Side-chain preferences of a minibinder against a YceI family protein

The binder covers a surface of its target, a YceI family protein, that is built mostly from beta strands. Hydrophobic side chains there lie alongside threonines, a serine and a glutamine, with a charged loop nearby. The binder is a helical protein of 81 residues that meets this surface mainly through its first two helices and the loop between them. Every structure and outcome described here is computed, and none rests on measurement.

Target sequence: MRFTSNVKVTGMKASKGQMENGTSFDSTKAYTETPLDDSKGTAKGFAVAEFTLGTSAEFDKYKHLPFPFEAAADLELVTNGKTQKTVMHSLKPVEMSRPAKAG

Starting binder sequence: GDDEVEELQRKAQIMRRQGFSSEMLRAVAPAFARHAARVFGVDDDEVRRFSRALQRAAARSPAERYRVQDRYLRRKIRKRQ

Folding the sequences together gives this model.
């Protein structure tokens, strides 16, 4: 079940290394903002959804952007037997217009 | 079969657990409705109506979106029993 959605990326974290047992890890996590349901007057603000977005190298593509930033995310909801996860295949920041100012 | 129904229900649960935003819930609605149509064997008109209902509900709130989804699934599961 694959879809594209706009997201507000509030943070990202790169992780790379090796555990004592020799197992390697190499990932980038993207953290997106999710509004809480305030329709009943019992909640305000936002929660966070976490997604894995490739290897730690992916973080370098975004680390110079101002956080938070808006992006189009290509997402897939994967479920089979024991596997239940949401995969983020790509993240395309919405380009903010920054025209050169004349003087 | 029942395995297909369970798969559909698992997808619904993951959306809730991962905290899909209103925009994500709106964006996934056509795909979810098509998956439900495969599971329950409903016609294209019902798929389109369900998809639009999910999208309108998502625009109001995630809670409303889940209420529409859960009501639909309960009705379809009951008819199979």
């Amino acid at each position: 079940m694959r879809f594209t959605s706009n997201v507000k990326v509030t943070g990202m974290k790169a992780s790379k290394g090796q555990m004592e047992n020799g197992t390697s890890f190499d990932s980038t996590k993207a953290y997106t903002e999710t509004p809480l349901d305030d329709s009943k007057g019992t909640a305000k603000g936002f929660a966070v959804a976490e997604f894995t977005l490739g290897t730690s190298a992916e973080f370098d593509k975004y680390k110079h952007l101002p956080f938070p930033f808006e992006a189009a995310a290509d997402l897939e909801l994967v479920t089979n037997g024991k596997t239940q996860k949401t995969v983020m295949h790509s993240l395309k920041p919405v380009e903010m217009s920054r025209p050169a100012k004349a003087g | 079969g029942d395995d297909e129904v369970e798969e559909l229900q698992r997808k619904a649960q993951i959306m809730r657990r991962q905290g899909f935003s209103s925009e994500m819930l709106r964006a996934v609605a056509p795909a979810f409705a098509r998956h439900a149509a495969r599971v329950f064997g409903v016609d294209d008109d019902e798929v389109r109506r369900f998809s639009r209902a999910l999208q309108r509900a998502a625009a109001r709130s995630p809670a409303e979106r889940y209420r529409v989804q859960d009501r639909y699934l309960r009705r379809k599961i009951r008819k199979r029993q």

At the outset, binder helix 1 lies against target L77, T79, Q84 and T86. Binder F20, in the loop, rests on target F3, L77 and T86, while helix 2 covers the strand bearing target M1, F3 and S5. Each trial makes substitutions in the baseline, meaning the best binder design so far.

Trial 1 makes E to P at position 7, R to V at 10, E to N at 23 and A to G at 31, and binding is predicted to be looser than the baseline's. Binder E7 originally hydrogen-bonds to target T79, R10 lies on target T79 and Q84, and E23 and A31 touch target N6 and M1, respectively. The variant cannot be placed reliably, perhaps because proline and glycine destabilize helices.

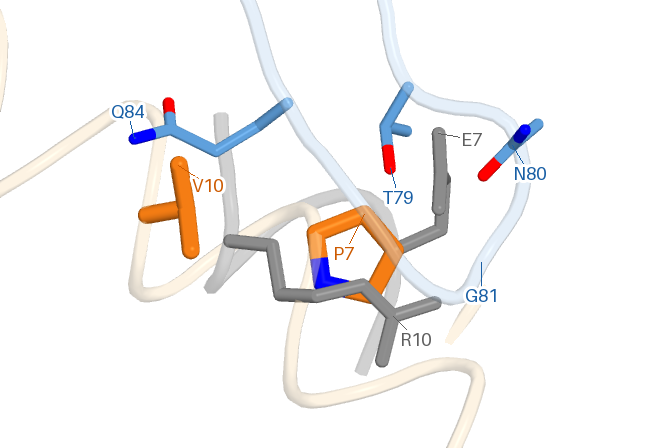
R to V at 10 and E to P at 7 near target T79 and Q84, with old side chains gray, new ones orange and target residues blue. Each close-up shows one of several predicted models, with close polar atoms joined by dashes; the text goes by what most predictions agree on, which may be fewer bonds.

Trial 2, R to L at position 10 with F to T at 20, gives what is predicted to be a far worse binder, with no dependable bound structure. Threonine probably cannot fill the space that the ring occupies against target F3, L77 and T86, although the change at 10 may contribute.

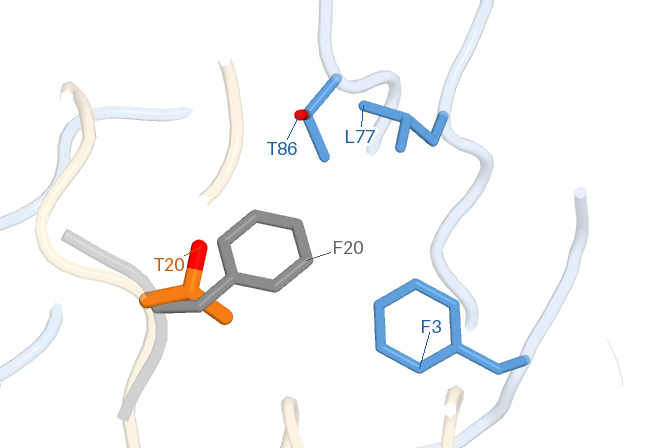
F to T at 20, overlaid on the earlier pose beside target F3, L77 and T86.

If the binder is given R to L at position 10, K to M at 11, I to Q at 14 and V to D at 28, as in trial 3, it is expected to bind far worse. No clear binding mode emerges. Methionine cannot reproduce the hydrogen bond from binder K11 to target T79, and polar groups replace hydrophobic ones facing target L77, M1 and F3. Any of these could be costly.

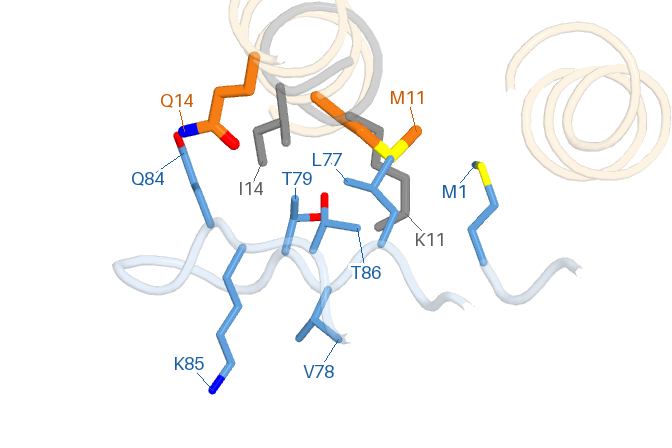
I to Q at 14 and K to M at 11, overlaid on the earlier pose near target M1, L77, T79 and Q84.

Trial 4 makes K to F at position 11 and S to Y at 61, and predicted binding is far looser. A rigid ring replaces the flexible lysine that lies along target M1 and L77 and bonds to T79, and another replaces a serine that grazes target D37. Crowding is plausible, but the variant's placement is too uncertain to show it.

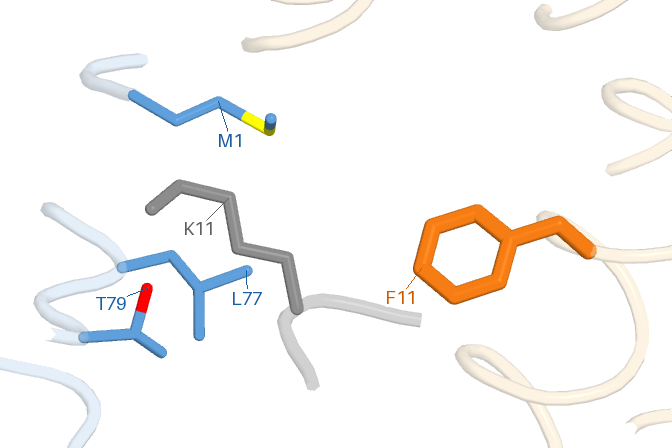
K to F at 11, overlaid on the earlier pose beside target M1, L77 and T79.

Trial 5, V to A at position 28, yields a better predicted binder and becomes the baseline. Valine touches target M1 and F3, whereas alanine touches only F3. Binder M15 now reaches target M1, while binder M24 loses its contact with target V7 and its backbone hydrogen bond to target S5. The contacts alone do not explain the gain, but a smaller, helix-favoring residue may seat helix 2 more comfortably.

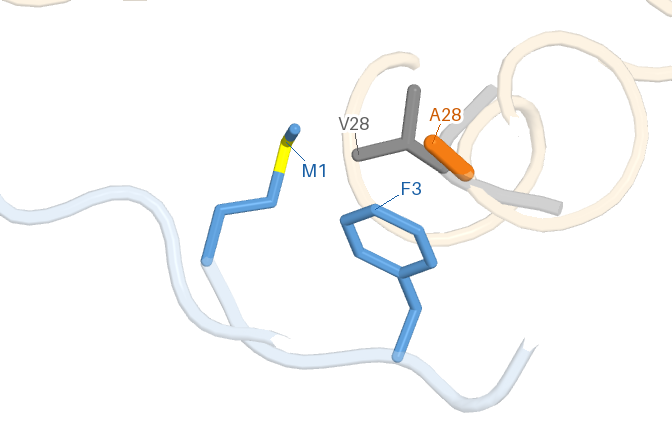
V to A at 28 beside target M1 and F3.

Given R to Q at position 10 and A to D at 27 in trial 6, the binder is expected to bind better, and both substitutions are kept. Glutamine settles against target T79 and Q84, which the arginine by now only brushes. Aspartate adds a hydrogen bond to target S5, a polar partner that alanine merely touches. Elsewhere, binder R17 bonds to the backbone of target Q84, and binder P62 and A63 engage target D37. Neither substitution can be credited alone.

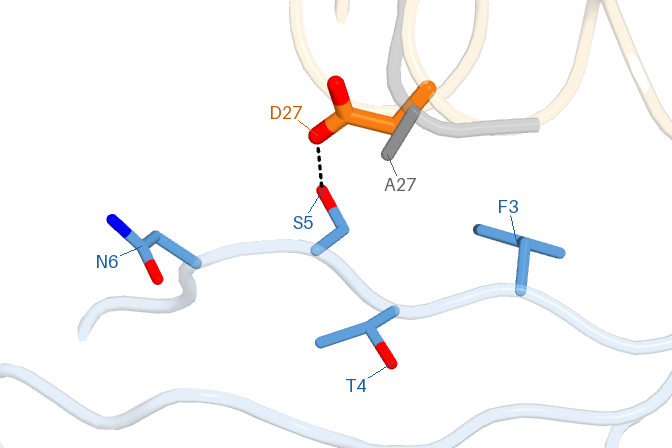
A to D at 27 beside the target strand from F3 to N6.

Trial 7 makes M to Q at position 15 and Q to R at 18, and modelled binding is far looser, with no trustworthy pose. In the baseline, binder M15 contacts target M1 and L77, and binder Q18 bonds to target T86. An amide may suit that hydrophobic patch poorly, and arginine may be too long to keep the bond.

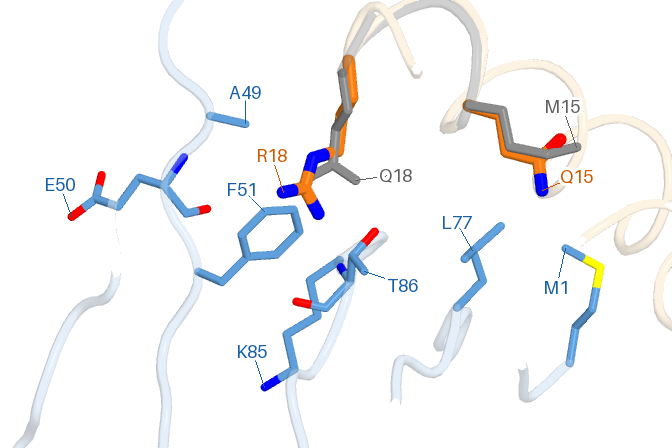
Q to R at 18 and M to Q at 15, overlaid on the earlier pose near target M1, L77 and T86.

Trial 8 combines K to Q at position 11, Q to D at 18, G to R at 19 and A to S at 63, giving a better predicted binder and a new baseline. Binder Q11 and D18 preserve the hydrogen bonds to target T79 and T86. Binder R19 makes a backbone hydrogen bond to target T34, which the baseline glycine scarcely reaches. Binder S63 keeps the backbone bond to target D37 and adds one through its hydroxyl. The richer polar network may account for the joint gain.

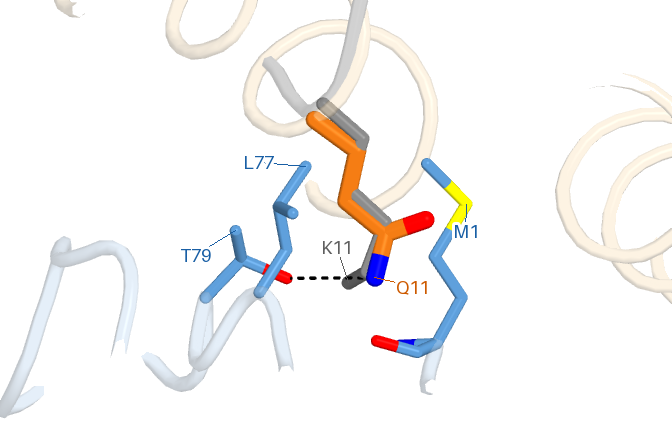
K to Q at 11 beside target M1, L77 and T79.

If the binder receives Q to H at position 11, D to M at 18, S to N at 61 and S to Y at 63, as in trial 9, it is expected to bind far worse. Its position on the target is unresolved. The larger side chains may disrupt the hydrogen bonds to target T79, T86 and D37.

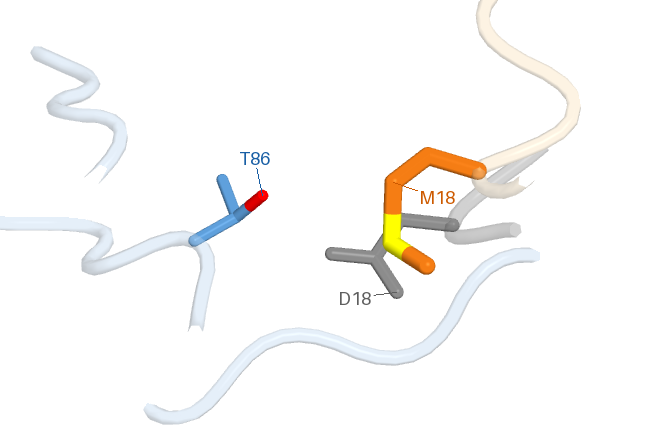
D to M at 18, overlaid on the earlier pose beside target T86.

Trial 10 makes M to I at position 15, and predicted binding is far looser than the baseline's. The side chain exchanges contact with target M1 for contact with target L77. Since both residues are hydrophobic, shape probably matters, with branched isoleucine lacking methionine's reach and flexibility.

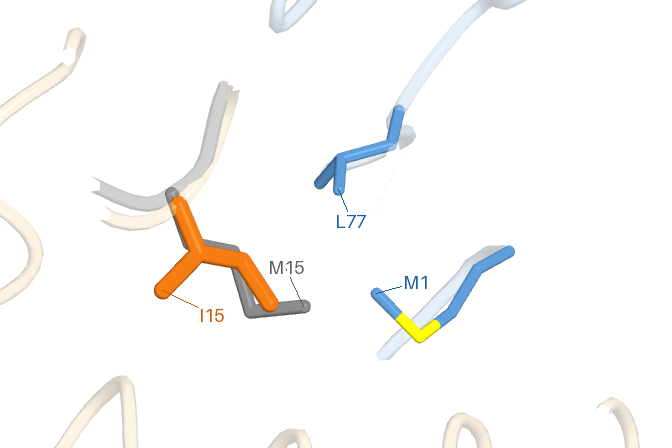
M to I at 15 beside target M1 and L77.

Trial 11, M to F at position 15, gives a worse predicted binder. The ring finds no stable contact to replace that with target M1. Although new contacts form elsewhere on helix 1, binder R17 and D18 lose their hydrogen bonds to target Q84 and T86. This again suggests that the site suits a slender, flexible chain.

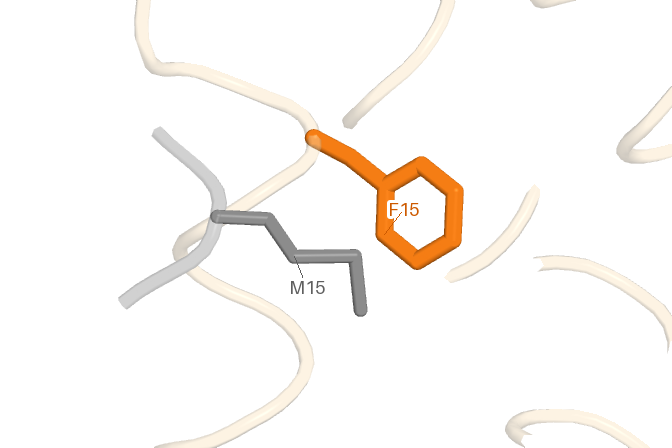
M to F at 15, with the old binder overlaid on the new pose.

Given Q to G at position 10, M to A at 24, D to N at 27 and S to L at 61 in trial 12, the binder is expected to bind far worse, and no reliable complex results. Alanine probably cannot reach target V7 and F51 as binder M24 does, and glycine removes the side chain lying on target T79 and Q84. The individual effects cannot be separated.

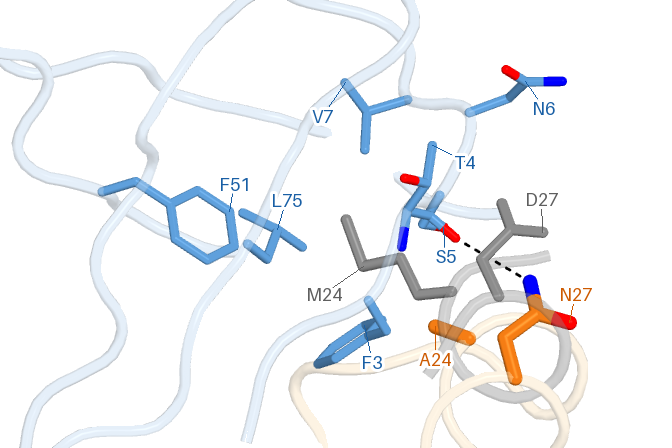
M to A at 24 and D to N at 27 near target S5, V7 and F51.

Trial 13 makes I to V at position 14, S to D at 21, A to I at 31 and S to V at 61, and computed binding is far looser. Valine may shorten the reach toward target L77 and Q84, and isoleucine may crowd target M1. Without a credible pose, both explanations remain tentative.

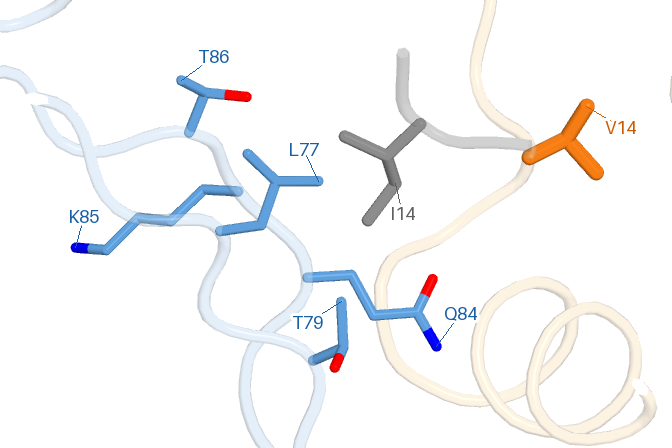
I to V at 14, overlaid on the earlier pose near target L77 and Q84.

Trial 14, R to M at position 19, produces a worse predicted binder. Methionine retains the backbone bond to target T34 and adds contact with target A49 and T86. Along helix 1, however, binder E7 and R17 lose hydrogen bonds to target T79 and Q84, while binder Q10 and Q11 gain others. These mixed changes offer no clear explanation.

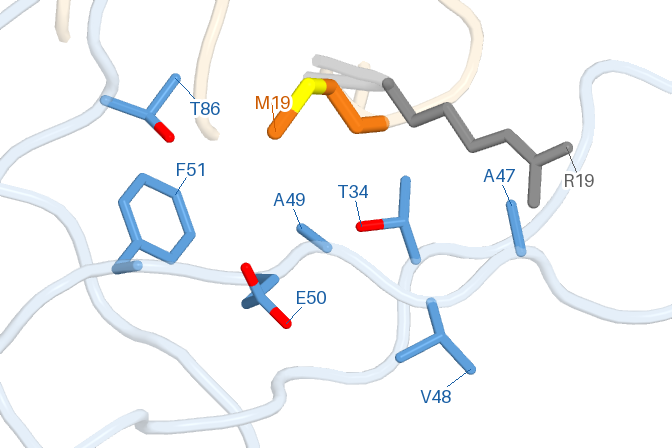
R to M at 19 near target T34, A49 and T86.

If the binder is given Q to I at position 11 and M to L at 24, as in trial 15, it is expected to bind worse. Isoleucine contacts target M1 and L77 but gives up the hydrogen bond to target T79. Leucine only skims the surface where methionine rests on target V7 and F51. Either loss could matter, as could the lost bond from binder D18 to target T86.

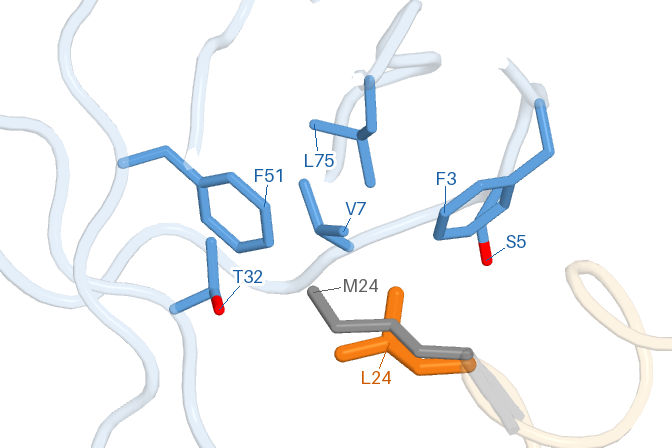
M to L at 24 near target F3, V7, F51 and L75.

Trial 16 makes I to L at position 14 and Y to F at 66, and binding is predicted to be tighter, so both are kept. Leucine maintains contact with target L77 and Q84 and extends to target K85. Neither ring at 66 touches the target consistently, which makes leucine the likelier contributor, though an effect within the binder's fold is not excluded.

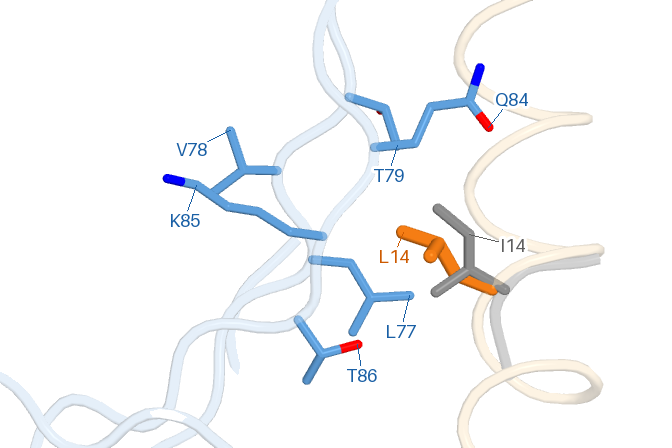
I to L at 14 beside target L77, Q84 and K85.

The best design overall is that of trial 16, which also carries the substitutions from trials 5, 6 and 8. It is predicted to bind far better than the start, through a confidently modelled interface.

Final binder sequence: GDDEVEELQQQAQLMRRDRFSSEMLRDAAPAFARHAARVFGVDDDEVRRFSRALQRAAARSPSERFRVQDRYLRRKIRKRQ

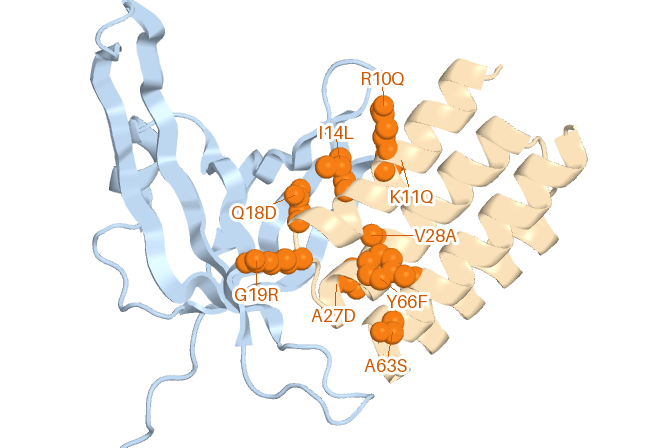
The final complex, with the target pale blue, the binder pale orange and side chains that differ from the start as orange spheres.

The predictions favor a closely fitted hydrophobic center: binder F20 against target F3, F51 and L77, leucine at 14 on target L77, flexible methionines at 15 and 24 toward target M1 and F51, and a small alanine at 28 over target F3. Around it, they favor hydrogen-bonding residues, with glutamines at 10 and 11 near target T79, aspartates at 18 and 27 for target T86 and S5, arginine at 19 near target T34 and V48, and serine at 63 for target D37. Only the preferences at 15, 19 and 28 rest on single substitutions. The predictions argue against isoleucine or phenylalanine at 15 and methionine at 19 and, less directly, against shrinking 20 or 24, placing charge in the hydrophobic center, putting bulky groups at 61 or 63, or introducing proline or glycine into the contacting helices.